# Antibody Fv designs against an AraC family transcriptional regulator

Target, an AraC family transcriptional regulator from Bacillota: MDKIYIKIINKTEDYIEENKHRKITLEDVANNINLSPYHFHRLFTKYSKETLNQFVTRMKMERSAMFLVVNKDITITEIAYKYGYTSSSSYNKAFKKYYGVSPTEYRKARMEKL

Starting Fv, numbered sequentially along each chain: VH: EVQLQQSGPELVKPGASVKMSCKASGYTFTRYEMHWVKQKPGQGLEWIGYIFPKNGNTKYNEKFKGKATLTSDKSSSTAYMELSSLTSEDSAVYYCARMIPPNYWGQGTLVTVSA VL: DIVMTQSPATLSVTPGDRVSLSCRASQSIYKPLHWYRQKSHESPRLLIKYASTLVSGIPSRFSGSGSGSDFTLSINSVEPEDVGVYYCQNNLLLPSTFGSGTKLEIK

Predicted structure:
């Protein structure tokens, strides 16, 4: 994998984590790493099998799933808003599409043997 | 570039303890669980547990409670595992890993317990 | 604990062959099933996440299918570099558990 692509992905991941509460656009990400939107889009699509929007969504799903497990007291509604979803219902739907289980079921499964 | 650099091999006697390290670089250490995995020679993979460096929370495979202790140091971006009361069953390669993609594994630390 | 049963234990093939590796969970784990390849003297490398999602940088000859309790890793044209041991991983229920592995070898 190209070293430049890995560097761009790491910077994009950092940007997403710091801005996860809002909508993230191609322009936002490109500007943060000092590339034109055109250049960023070309590099990203050259090396990635997913769109930026798909990547952002996947990052939010994976990060929120980890956060759910390590923060036992956060409600599903709280984490949905923390990651920029307008409702727990929309978060649950996206999460279930990615993991095959609801956020509540996921948390319970990861904690069942405590 | 992301790297998980593990400490070198250990040759130890039964009944002793050993503490190994896993230094993370190239990503934000506190944002991801650090997992530990055991592999005995010629055998499969066995999950030990994880630590979440931001708050120090741990989860252990019940089989390794009392055997393994997971800690971390946020300031040096280093995770640690201590194995106590070593026996020959503890002779293995031990990996640290970030299991949220992109997935990263350390090179492994060989522990050999020999009388 | 979830037992992950892999078959076959060893698979001897000729380059260009299509192969399928089986992984069965002792109870349903839905989608958090990952596949790794470990080459001799190397750390495991993630190939497929969540049963069917190919990891960036992994050749397209690899694919995964299944959900629930029955999972398959497919290589549609084996190359010599694919030699190694393949592990599936339950990553839904704790403790996370790995299968015993399928060794892929040439000839």

All structures are predictions, and the outcomes are computed from them rather than measured.

1. Heavy-chain F52L (CDR-H2) with light-chain L94E (CDR-L3) ranks worse than the parent, here the starting Fv. One replacement removes an aromatic ring and the other puts a charge in place of a hydrophobic side chain. Neither Fv is placed reliably on the target, so contacts cannot explain the difference.

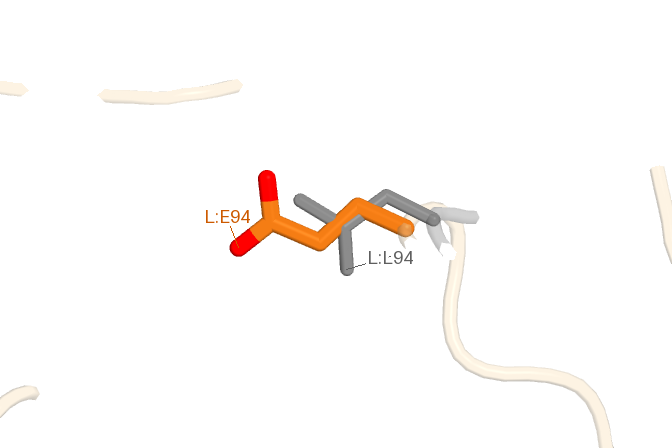
Light-chain L94E, with the old side chain in gray and the new one in orange; target residues, blue in these close-ups, are too distant to appear here. The close-ups each come from a single predicted structure, whose polar contacts are dashed; the discussion ignores those that don't recur across predictions.

2. Combining heavy-chain K59H (CDR-H2) and light-chain Y30F (CDR-L1) gives a worse ranking. The pair shortens a basic side chain and removes a hydroxyl, and the binding mode remains uncertain.

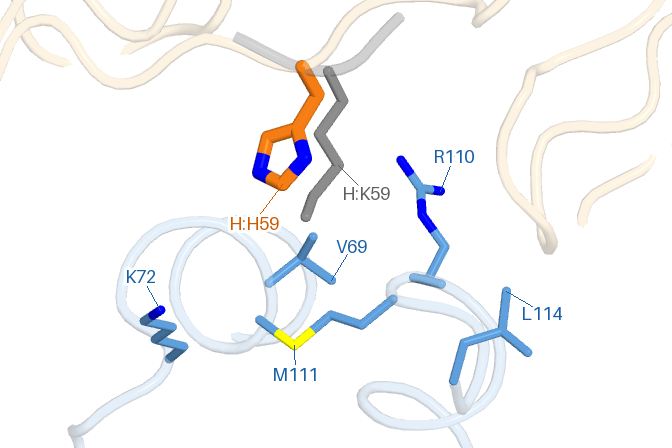
Heavy-chain K59H with target V69, R110, M111 and L114.

3. The design with heavy-chain F52H and light-chain Y50D (CDR-L2) ranks worse. Both aromatic positions become more polar, but there is no dependable pose in which to judge their contacts.

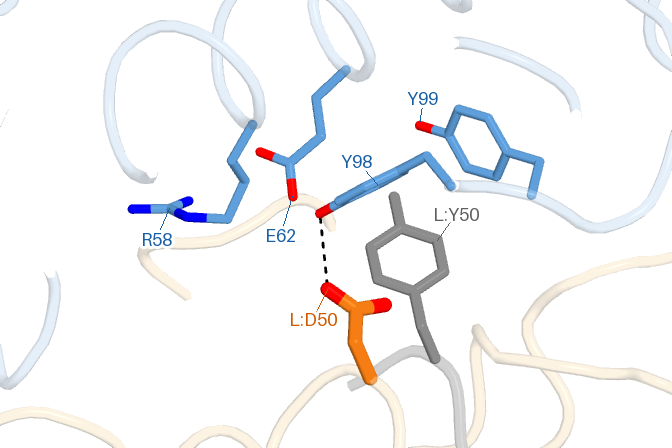
Light-chain Y50D with target R58, E62, Y98 and Y99.

4. Heavy-chain R98H (CDR-H3) and light-chain K31N (CDR-L1) and L92K (CDR-L3) together rank worse. Redistributing positive charge among these loops leaves the placement unresolved, and the starting Fv remains the parent.

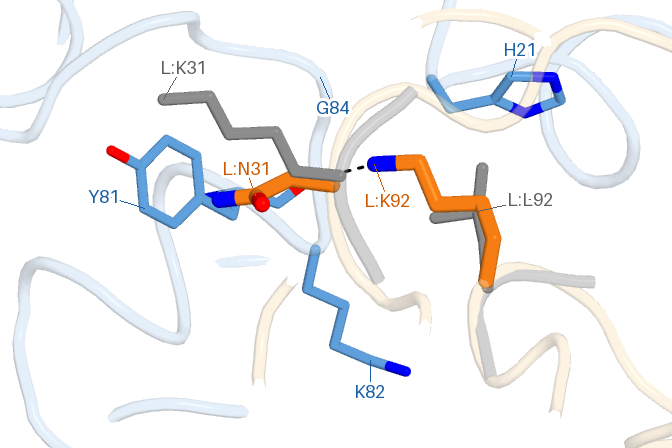
Light-chain K31N and L92K with target H21, Y81, K82 and G84.

5. Light-chain L94F alone ranks better. A well-defined complex now appears, in which F94 packs against target R110, E112 and K113 near the C-terminus and forms a backbone-to-backbone hydrogen bond with target A109. Leucine has the same backbone, so the gain probably comes from the ring, whose broad face can rest on the aliphatic parts of long charged side chains. This design becomes the parent.

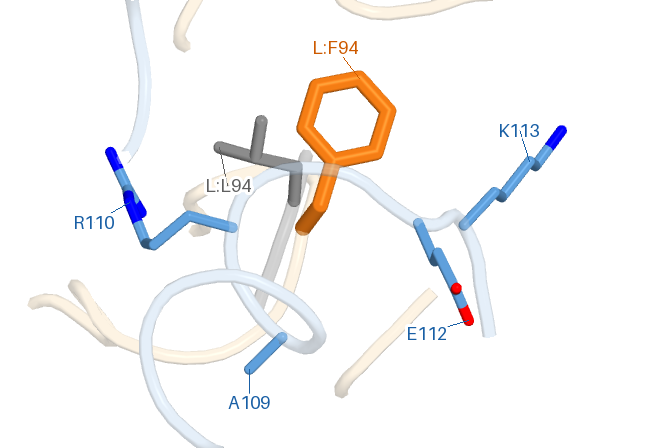
Light-chain L94F with target A109, R110, E112 and K113.

6. With heavy-chain T28A (CDR-H1) and F52L plus light-chain L54Q (CDR-L2), the design ranks far worse and has no reliable pose. In the parent, heavy-chain T28 hydrogen-bonds to target D14, heavy-chain F52 packs against target M66 and V70, and light-chain L54 only grazes target K49. Losing the hydroxyl or the ring could each be costly, but their effects are not separated.

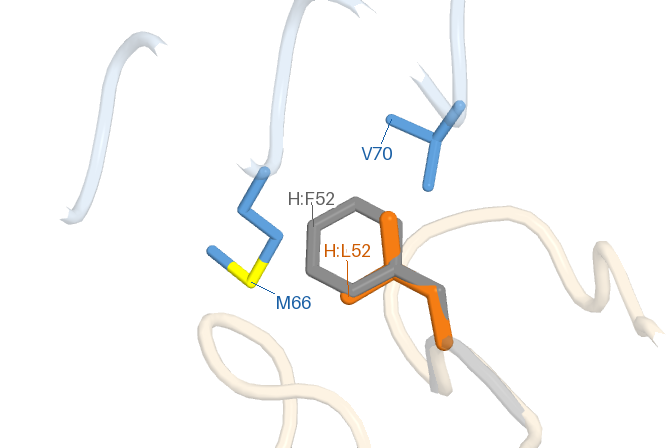
Heavy-chain F52L with target M66 and V70.

7. Heavy-chain P101L (CDR-H3) with light-chain L54F and S56K (CDR-L2) ranks about level with the parent. Heavy-chain L101 extends proline's packing on target E62 to R63 and M66, and light-chain F54 rests against target K49. Light-chain K56 trades faint contacts with target M1 and Y47 for packing on I9, a hydrogen bond to N10 and a salt bridge with E13.

Losses elsewhere may cancel these gains: heavy-chain R31 loses its salt bridge with target D14, heavy-chain I100 leaves target M66, and light-chain K31 leaves target G100. The parent is retained.

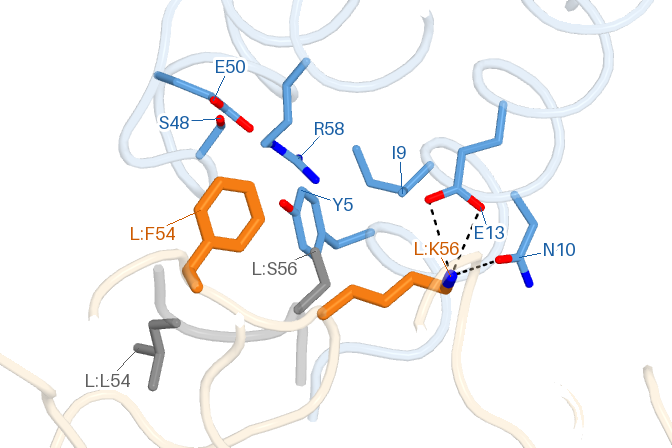
Light-chain S56K and L54F with target residues including I9, N10, E13 and S48.

8. The single replacement heavy-chain I100N (CDR-H3) ranks far worse. Isoleucine packs against target E62 and M66, whereas with asparagine the complex is no longer well defined. The two side chains are similar in size, which suggests that this spot on the target helix needs a nonpolar partner.

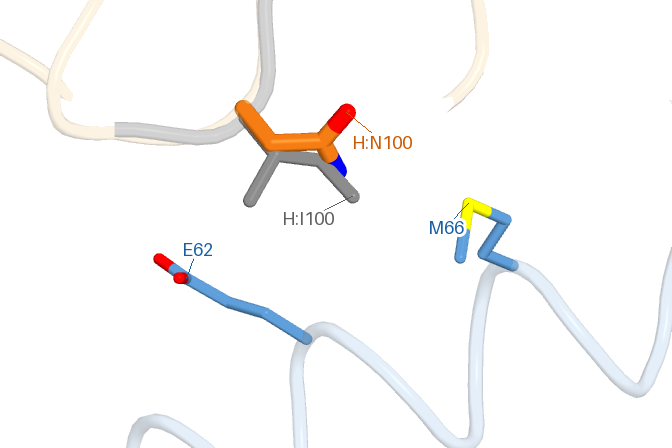
Heavy-chain I100N with target E62 and M66.

9. Heavy-chain Y32R (CDR-H1) with light-chain L54K and F94V ranks far worse, and the pose becomes uncertain. The replacements remove the tyrosine that hydrogen-bonds to target E13, put a positive charge near target K49, and shrink the side chain lying against target R110, E112 and K113. The result fits a need for the light-chain F94 ring, although any of the three could contribute.

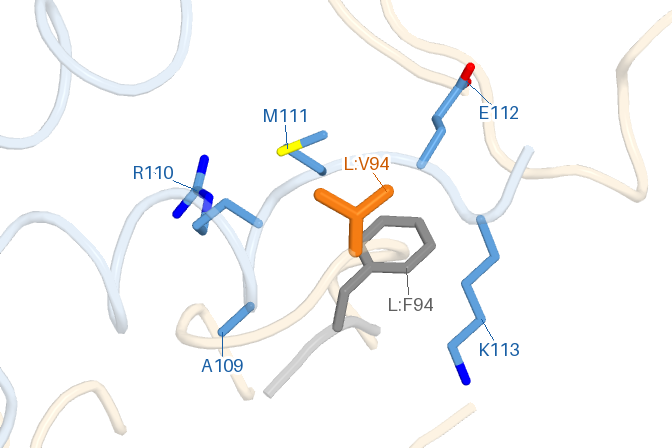
Light-chain F94V with target A109 through K113.

10. Heavy-chain P101T and P102V (CDR-H3), together with light-chain Y30S, rank far better. Where proline packed on target E62, heavy-chain T101 packs on target E13 and M59 and hydrogen-bonds to E62 through its backbone. Heavy-chain V102 touches target I9 and E13 only lightly, much as proline touched E13. Light-chain S30 exchanges tyrosine's packing on target G100 and V101 for hydrogen bonds to the backbone of Y99 and G100, while still resting on G100.

Heavy-chain F52, I100 and Y104 also gain packing on target F67, R63 and I6, respectively. Removing the prolines frees backbone NH groups and may let CDR-H3 fit the helices more closely, though no one replacement can take the credit. All three are carried forward.

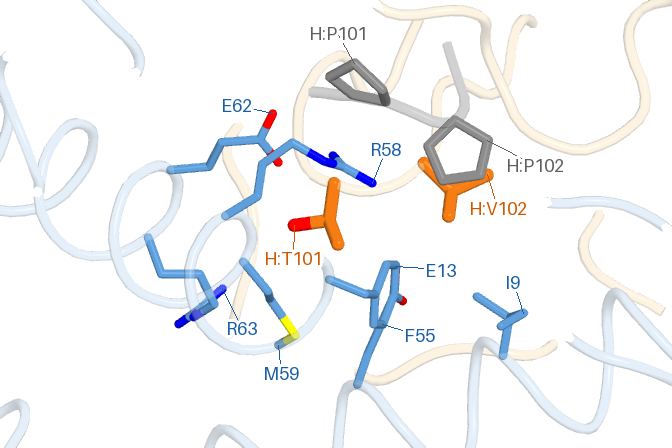
Heavy-chain P101T and P102V with target residues including I9, E13, M59 and E62.

11. The ranking is worse with heavy-chain T28I and N55F (CDR-H2). Isoleucine, like threonine in this parent, scarcely reaches target D14. Phenylalanine loses asparagine's slight contact with target V70 and finds no stable partner, so the added hydrophobic surface seems unused. Heavy-chain R31 and K59 also lose hydrogen bonds to the backbone of target D14 and M111, respectively, which a new salt bridge from heavy-chain K65 to target E112 apparently does not offset.

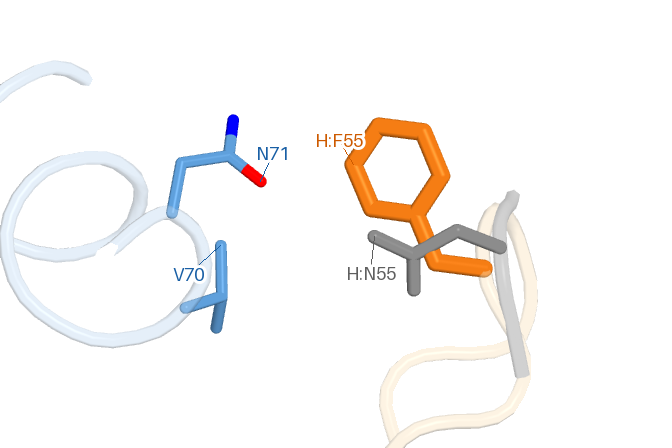
Heavy-chain N55F with target V70 and N71.

12. Heavy-chain K54S (CDR-H2) paired with V102F ranks worse. Position 54 has no persistent target contact before or after, and F102 loses valine's light contact with target I9 and E13. Neighboring heavy-chain T101 loses its packing on target E13 and its backbone hydrogen bond to E62, suggesting that the bulky ring unsettles the loop.

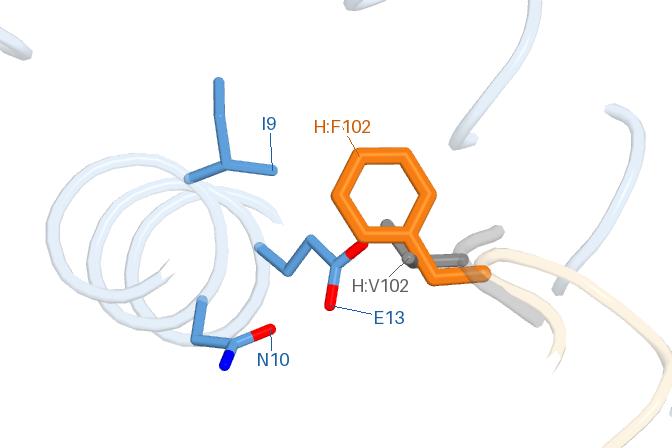
Heavy-chain V102F with target I9, N10 and E13.

13. Heavy-chain T101Y and light-chain P32F (CDR-L1) produce a design that ranks far worse. Tyrosine packs against target E13 and E62 but loses threonine's contact with target M59 and the backbone hydrogen bond to E62. Light-chain F32 extends proline's packing on target Y99 to V101 and Y106, yet light-chain S30 loses its hydrogen bond to target G100 and light-chain K31 no longer packs there. The rings may hold both loops out of their closer fit.

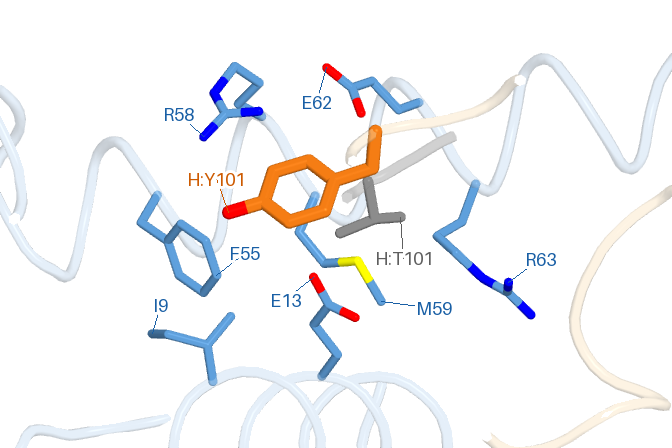
Heavy-chain T101Y with target residues including E13, M59, E62 and R63.

14. Heavy-chain K54G leaves the ranking essentially unchanged, and the parent stays. Neither lysine nor glycine holds a target contact, although nearby heavy-chain N55 gains a hydrogen bond to the backbone of target V70 amid small shifts elsewhere. The lysine appears dispensable, which points to V102F as the likelier liability in design 12.

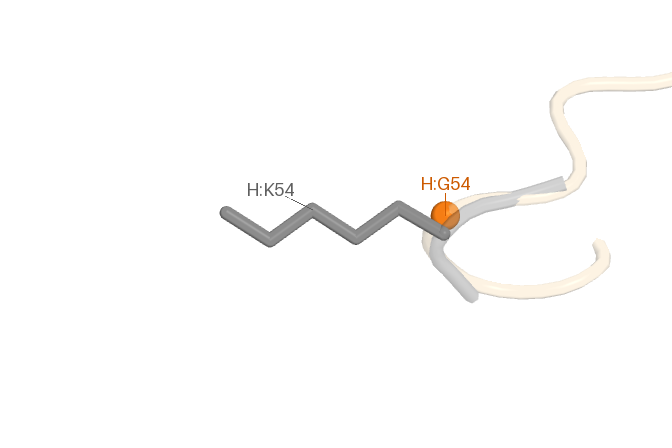
Heavy-chain K54G, with no target residue near enough to be shown.

15. The design carrying heavy-chain I100P and light-chain V55I (CDR-L2) ranks far worse. Proline gives up isoleucine's packing on target R63 and M66, and heavy-chain T101 loses its packing on target E13. Light-chain position 55 has no lasting target contact in either form, so I100P is the likelier cause. Read with I100N, this suggests that heavy-chain position 100 needs nonpolar reach, which proline's short, backbone-tethered ring lacks.

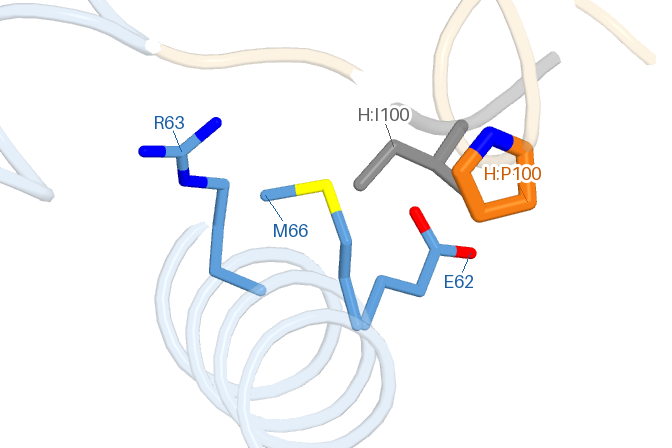
Heavy-chain I100P with target E62, R63 and M66.

16. Heavy-chain T101N with light-chain K31R ranks better. Asparagine keeps threonine's contacts and adds packing on target R63, a hydrogen bond to the backbone of M59 and a further one to E62. Arginine retains lysine's packing on target Y98, Y99 and G100 and hydrogen-bonds to the backbone of Y98 as well as K97.

Heavy-chain V102 also gains packing and a backbone hydrogen bond with target E13, while heavy-chain I100 loses its contact with target R63. The amide and guanidinium groups offer more hydrogen-bonding options than the groups they replace, which plausibly explains their joint gain. Both are kept.

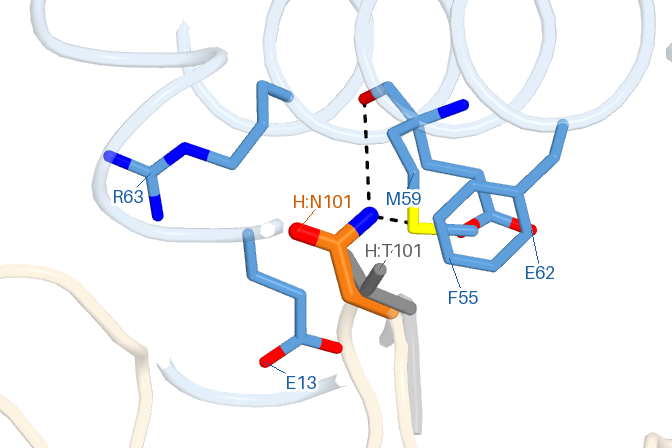
Heavy-chain T101N with target E13, F55, M59, E62 and R63.

Design 16 is the best overall and ranks far better than the start, with a confidently predicted interface. It differs from the start by heavy-chain P101N and P102V and light-chain Y30S, K31R and L94F.

Final sequences: VH: EVQLQQSGPELVKPGASVKMSCKASGYTFTRYEMHWVKQKPGQGLEWIGYIFPKNGNTKYNEKFKGKATLTSDKSSSTAYMELSSLTSEDSAVYYCARMINVNYWGQGTLVTVSA VL: DIVMTQSPATLSVTPGDRVSLSCRASQSISRPLHWYRQKSHESPRLLIKYASTLVSGIPSRFSGSGSGSDFTLSINSVEPEDVGVYYCQNNLLFPSTFGSGTKLEIK

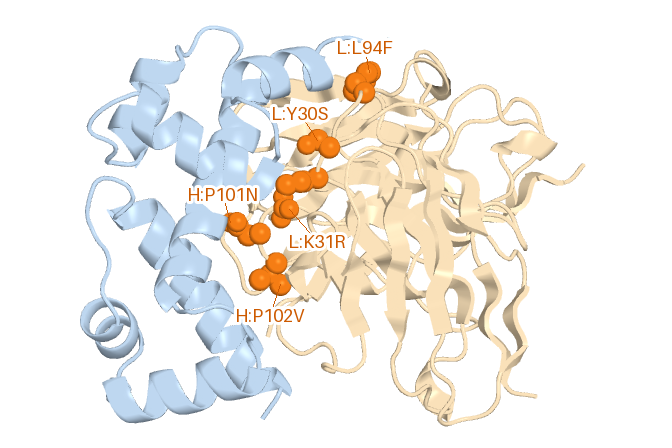
The final complex, with the target in pale blue, the Fv in pale orange and side chains that differ from the start as orange spheres.

The predictions favor nonpolar cover for the target's helical M66, F67 and V70 patch, supplied by heavy-chain I100 and F52, and an aromatic ring at light-chain 94 against target R110, E112 and K113. Of these, heavy-chain 100 and light-chain 94 have the support of single replacements.

Around these anchors, the models favor hydrogen-bonding side chains: a compact polar residue at heavy-chain 101 for target M59 and E62, with a modest valine beside it, and light-chain serine 30 and arginine 31 for the backbone of target K97 through G100. In the final model, heavy-chain R31 and R98 pair with the acidic target residues D14, E18 and E13, while light-chain Y50 packs and hydrogen-bonds against target E62 and Y99.

The predictions argue against asparagine or proline at heavy-chain 100. Less firmly, because the replacements came in combinations, they disfavor large rings at heavy-chain 55, 101 and 102 or light-chain 32, and loss of the ring at heavy-chain 52 or light-chain 94.